Designing a nanobody against a YdhG-like protein

The target was a YdhG-like domain-containing protein from Burkholderiales: MVTLDEAIKWGHLVYLSNGPVLLIRAEESRVLFGFWRGQRLREMDPLLKPGGKYEMATKEFREGDEVNAVLSRRLAKEAVRLNKTLGDPTKL

The starting nanobody was: QVQLVETGGGLVQPGGSLRLSCTASGFTFKILIATWYRQAPGKQRELVAVILPIVDTENYTDSVRGRFTISRDNTKNMVYLQMNSLKPEDTAVYYCNVNTQPSWGQGTQVTVSS

Folding the sequences together gives this model.
């Protein structure tokens, strides 16, 4: 089970497990869902677009978009596993 | 603009229960994350519970674990906090937030006293 004992920051949520794992950020017309090691997750979810620092990749949700919770849970679990085995994605 | 309305607070005796509701209106995204916070007089606002439906998980601050349950209704754009075994230390104004929106509702007062 993925735990959320890690810090959550106002303005956007940053889930932490051995370093940052994912973020959720609301914008005026979309919600961003992203991963610090998201580039490694693109085989699981090609909608993740590389961009930003580190190995980040994000996807957006707009009004009417479907949310695939099963896929999203699998992405989060893999991202947590990668932090555990490779360390904090914001460090070397 | 998303507007948040918290309801369901009230005066209750120790050991009692309350169910808080949070309605998000204005612009409808699916709920990816929802949180409940509380603020007691003279204290800073603190996180109580979080649910992330997008990854099917929930968590709680230690002082409420086992007593409070956060949930959502997939069909009504509603978030709930079921509060059982209430204690005087749970007395506070409770606030919800969804999808990390920057605005806050007015909150709902929960008072637990004998």
């Amino acid at each position: 089970m993925v735990t959320l004992d890690e810090a959550i920051k106002w303005g956007h949520l940053v889930y932490l497990s051995n370093g940052p794992v994912l973020l959720i950020r609301a914008e005026e017309s979309r919600v961003l869902f992203g991963f610090w090691r998201g580039q490694r997750l693109r085989e699981m979810d090609p909608l993740l677009k590389p961009g930003g620092k580190y190995e980040m990749a994000t996807k957006e949700f707009r009004e009417g978009d479907e949310v695939n919770a099963v896929l999203s849970r699998r992405l989060a679990k893999e991202a947590v596993r990668l932090n555990k085995t490779l360390g904090d994605p914001t460090k070397l | 603009q998303v507007q948040l309305v918290e309801t369901g607070g009230g005066l209750v005796q120790p050991g009692g229960s309350l169910r808080l509701s949070c309605t998000a209106s204005g612009f409808t995204f699916k709920i990816l994350i929802a949180t409940w916070y509380r603020q007691a007089p003279g204290k800073q606002r603190e996180l109580v519970a979080v649910i992330l439906p997008i990854v099917d998980t929930e968590n709680y601050t230690d002082s409420v674990r086992g007593r409070f349950t956060i949930s959502r209704d997939n069909t009504k754009n509603m978030v709930y906090l079921q509060m059982n075994s209430l204690k005087p230390e749970d007395t506070a104004v409770y606030y919800c937030n969804v999808n990390t929106q920057p605005s806050w509702g007015q909150g709902t007062q929960v008072t637990v006293s004998s």

The site was a largely hydrophobic stretch of the target's strands, including L13, Y15, I24, V31, F33 and F61, bordered by loops and a helix carrying S72, R73 and A76. Residues are numbered sequentially along each chain, not by an antibody scheme. All structures and binding outcomes here were computed, and none was measured experimentally.

The first design changed K to H at position 30, L to V at 32, I to W at 54 and N to V at 97. In the binder's CDR1, K30 had grazed target E66 and L32 had met target V31 and V67. Its I54, in CDR2, had rested against target F33, F61 and V67, while its N97, in CDR3, had no lasting partner. The result was a predicted loss, with no reliable placement of the binder. Tryptophan may have been too large, but no single substitution could be blamed.

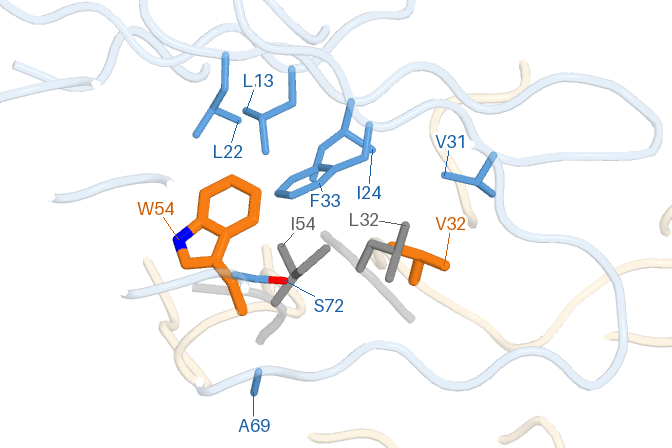
Substitutions I54W and L32V near target I24, V31 and F33, with old side chains gray, new ones orange and target residues blue. Only one of the repeated predictions is pictured each time, with dashes for its possible hydrogen bonds; a bond that most other predictions lack is treated as absent in the text.

Changing T to K at position 57 replaced a CDR2 residue that brushed target M1 and V2. The design scored level with the start. Lysine only skimmed target Y15, apparently finding little use for its charge.

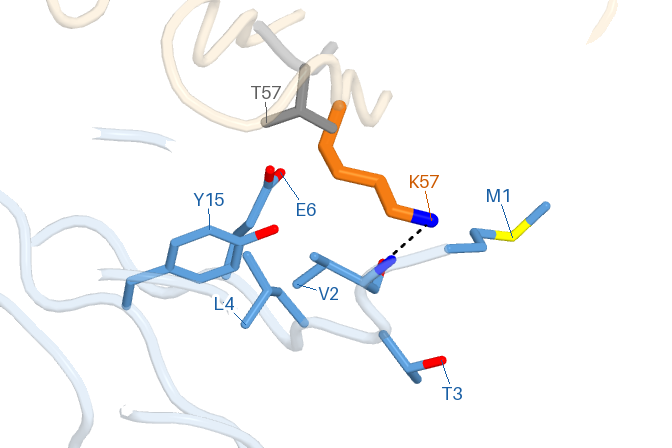
Substitution T57K near target M1, V2 and Y15.

Next came K to P at position 30, where lysine had lain just within reach of target E66. This brought a predicted gain and became the best design so far. Proline settled against target F61, D65 and V67. Its compact ring probably suited the nonpolar F61 and V67, and may have stiffened CDR1.

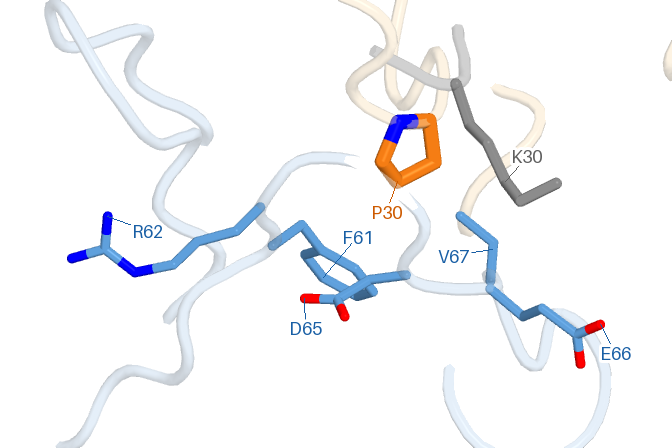
Substitution K30P near target F61, D65 and V67.

Another design changed V to I at position 55, D to G at 56, T to Y at 57 and T to S at 100. Binder V55 had touched target S72 and R73, and binder D56 had grazed R73. The threonine at 57 had no regular partner, and the one at 100, in CDR3, had met target H12. The design scored above the best so far, and all four were kept. Isoleucine additionally reached target Y15 and A76, while serine hydrogen-bonded to the backbone of target L13 and I24. Glycine and tyrosine made only faint contact. The added packing and hydrogen bonds plausibly helped, though the credit could not be divided.

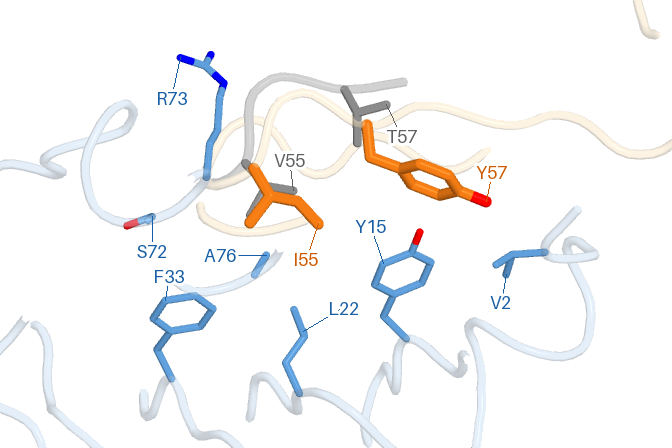
Substitutions V55I and T57Y near target V2, Y15, S72, R73 and A76.

The following design changed T to L at position 28, F to H at 29, V to L at 50 and I to L at 54. Binder T28 had hydrogen-bonded to target E63, and binder F29 had lain across target S29, R30, V31, R62 and E63. The valine had touched target L4, and the isoleucine target F33, F61, V67 and S72. A predicted loss followed. All four positions gave up most or all of their contact, and the damage may have been shared among them.

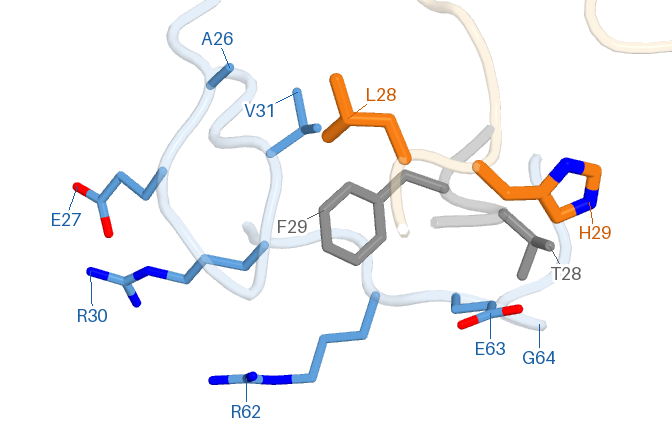
Substitutions F29H and T28L near target R30, V31, R62 and E63.

In CDR2, L to I at position 52 altered a side chain at the fringe of target L22 and I24. Predicted binding hardly moved, and leucine stayed. Isoleucine met target V14, seemingly an even exchange between similar side chains.

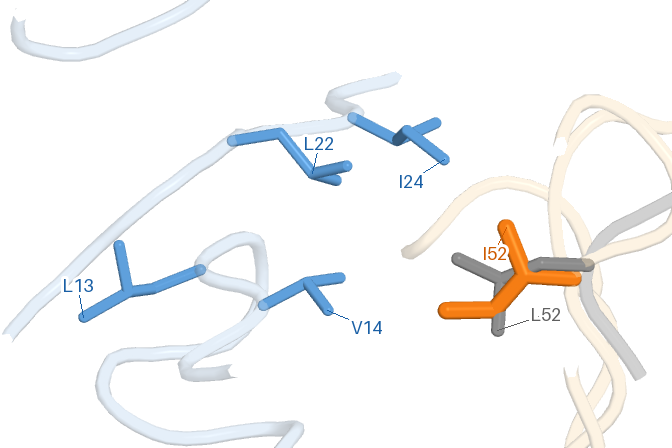
Substitution L52I near target V14, L22 and I24.

With I to P at position 55, the binder gave up a side chain lying against target Y15, S72, R73 and A76. This scored far below the best design so far, and no dependable complex emerged. Proline probably both shortened the reach toward the helix and distorted CDR2.

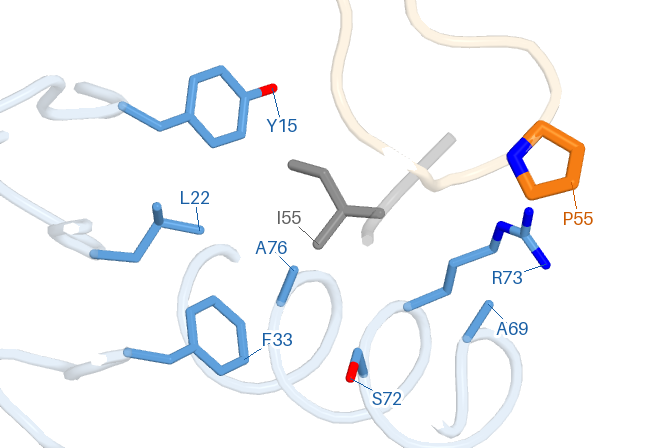
Substitution I55P near target Y15, S72, R73 and A76, with the variant laid onto the earlier design's pose.

Changing P to N at position 53 removed a ring that lightly touched target A69. There was no clear predicted change, and proline remained. Asparagine found no lasting partner, suggesting that this position contributed little directly.

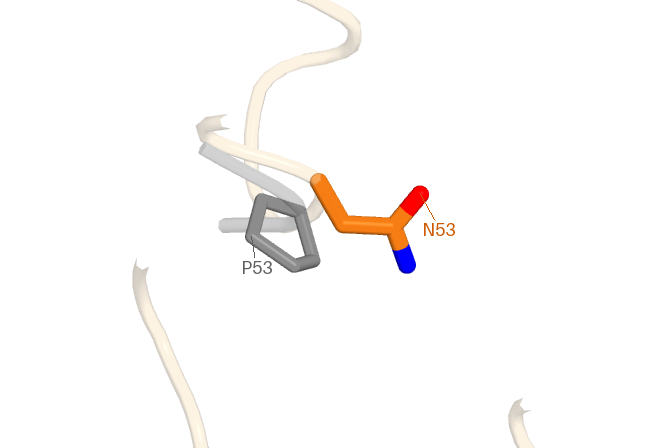
Substitution P53N, with no target residue close enough to be drawn.

The substitution L to Y at position 32 concerned a leucine nestled among target I24, V31, F33 and F61. It gave a predicted loss. The binder shifted, tyrosine held no consistent contact, and binder P30 left target F61 and V67. The larger, hydroxyl-bearing ring apparently did not fit the hollow.

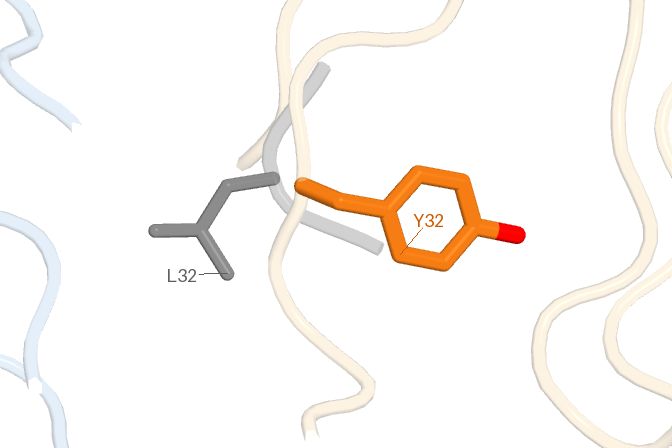
Substitution L32Y, with the old binder laid onto the new pose and no target residue close enough to be drawn.

Then came L to Y at position 52, again replacing the leucine that skimmed target L22 and I24. The design scored below the best so far. Tyrosine reached target L13 and Y15, but binder P30, L32 and I55 lost touch with target F61, F33 and S72 respectively. Its bulk probably unseated those more useful contacts.

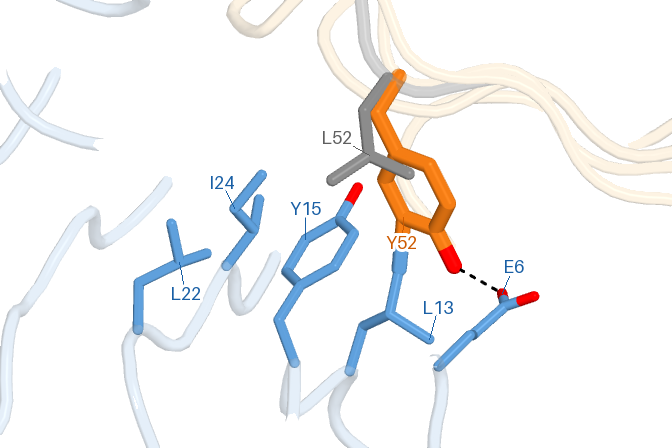
Substitution L52Y near target L13, Y15, L22 and I24.

A further design changed F to N at position 29, L to I at 32, G to S at 56 and Y to L at 57. The phenylalanine had spanned target S29 to V31, R62 and E63, and the leucine had filled the hollow beside target F33. Glycine had grazed target R73, and tyrosine target V2 and Y15. The predicted loss was large, and the binding position became uncertain. Disturbing two well-packed CDR1 residues was a plausible but unproven cause.

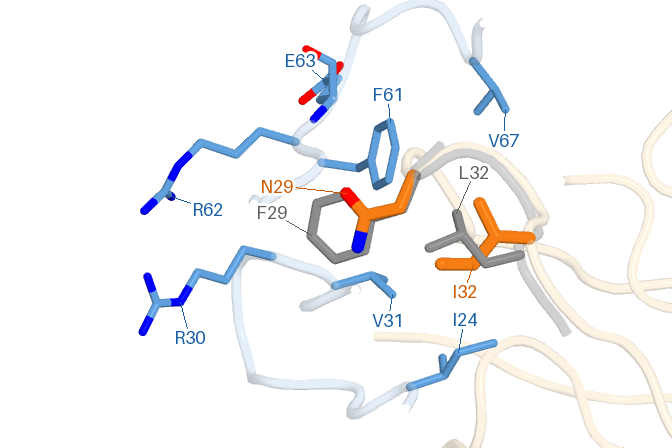
Substitutions F29N and L32I near target I24, R30, V31, F61 and R62.

Changing S to P at position 100 replaced the serine that touched target H12 and bonded to the backbone of target L13 and I24. This scored below the best design so far. Proline merely brushed target A26, and binder N99 lost its backbone hydrogen bond to that residue. Lacking both a hydroxyl and a backbone NH, proline was probably a poor partner for the target's backbone.

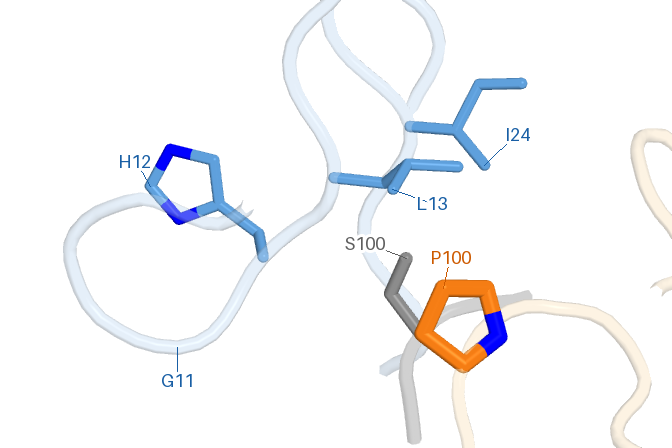
Substitution S100P near target H12, L13 and I24.

Another combination changed T to F at position 28, L to Y at 52, I to D at 55 and Q to V at 101. Threonine had bonded to target E63, and isoleucine had bridged target Y15 and the helix. Leucine had grazed target L22 and I24, and glutamine target A26. A large predicted loss resulted, without a trustworthy pose. The tyrosine had already been unfavorable alone, and aspartate may have added the cost of burying a charge.

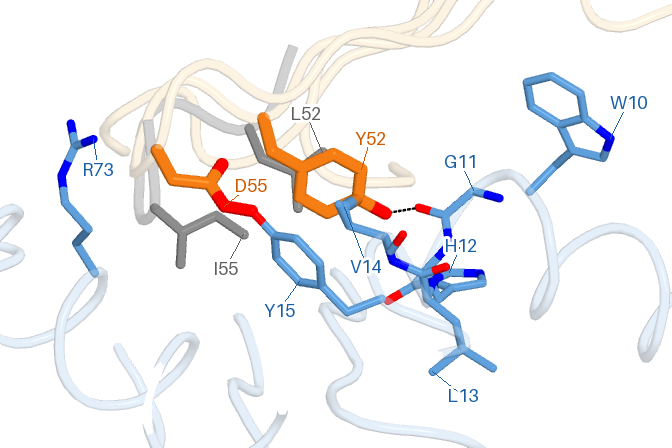
Substitutions I55D and L52Y near target L13, Y15 and R73.

In CDR3, N to F at position 99 changed a residue that touched target V31 and paired, backbone to backbone, with target A26. The design fell far below the best so far and could not be placed reliably. Phenylalanine can make the same backbone bond, so crowding by its ring was a likelier explanation.

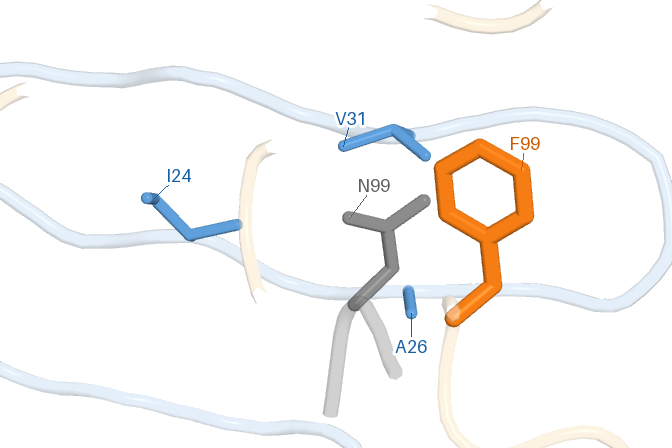
Substitution N99F near target I24, A26 and V31.

In CDR1, I to S at position 33 replaced a side chain resting on target L13 and I24. The predicted gain was large, making this the best design so far. Serine still touched target I24, while binder L47, in the framework, gained contact with target E6, and binder V50 with target E6 and Y15. The smaller residue probably let the surrounding surface sit closer.

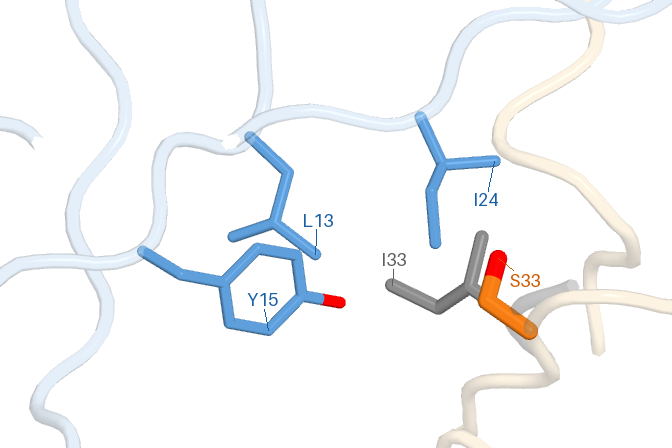
Substitution I33S near target L13, Y15 and I24.

Changing S to M at position 33 lengthened that side chain beside target I24. The design scored far below its serine parent. Methionine reached target Y15 as well as I24, but binder I55 lost a backbone hydrogen bond to target R73. Like isoleucine, it seemed to take up too much room.

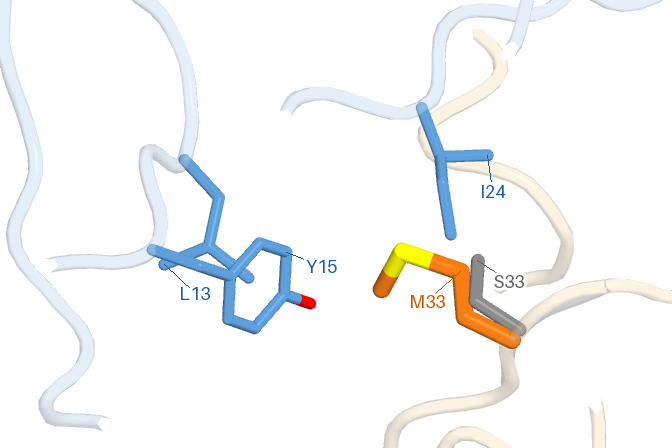
Substitution S33M near target L13, Y15 and I24.

With L to P at position 32, the binder lost a leucine touching target I24, F33 and F61. The outcome was a predicted loss. Proline kept only target I24, probably being too short to reach the aromatic rings.

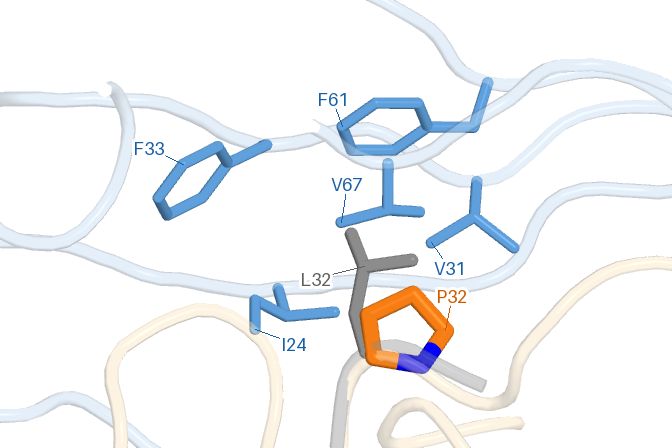
Substitution L32P near target I24, F33 and F61.

The best design overall scored far above the start and had a confidently predicted interface. It carried P30, S33, I55, G56, Y57 and S100: QVQLVETGGGLVQPGGSLRLSCTASGFTFPILSATWYRQAPGKQRELVAVILPIIGYENYTDSVRGRFTISRDNTKNMVYLQMNSLKPEDTAVYYCNVNSQPSWGQGTQVTVSS

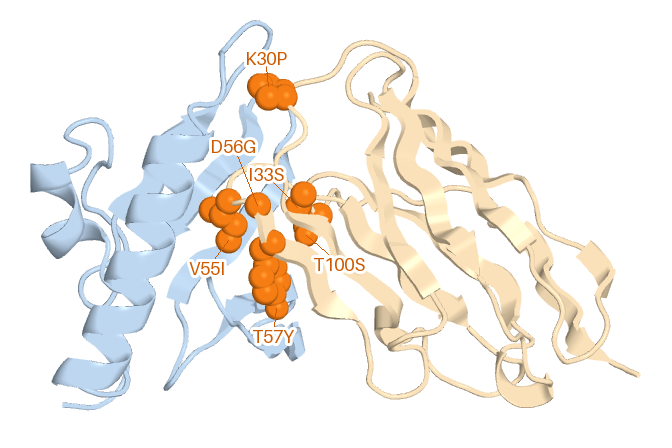
The final complex, with the target pale blue, the binder pale orange and side chains that differ from the start as orange spheres.

The predictions favored a closely fitted hydrophobic center. Binder P30, L32 and I54 gathered around target F61, with binder F29 covering the neighboring V31 and R62 and binder I55 lying along the helix. Position 32 did best as leucine, while the cases for F29 and I54 rested on their contacts and on combined substitutions. Position 33 favored a small side chain, even opposite hydrophobic target residues.

Around that center, the favored design used hydrogen bonds. Binder Y57 and N59 bonded to target E6, and binder N99 and S100 to the backbone of target A26 and I24. The predictions argued against large aromatic rings at binder positions 32, 52 and 99, isoleucine or methionine at 33, and proline at 32, 55 and 100. Extra contacts from one side chain did not improve predicted binding when the rest of the interface loosened.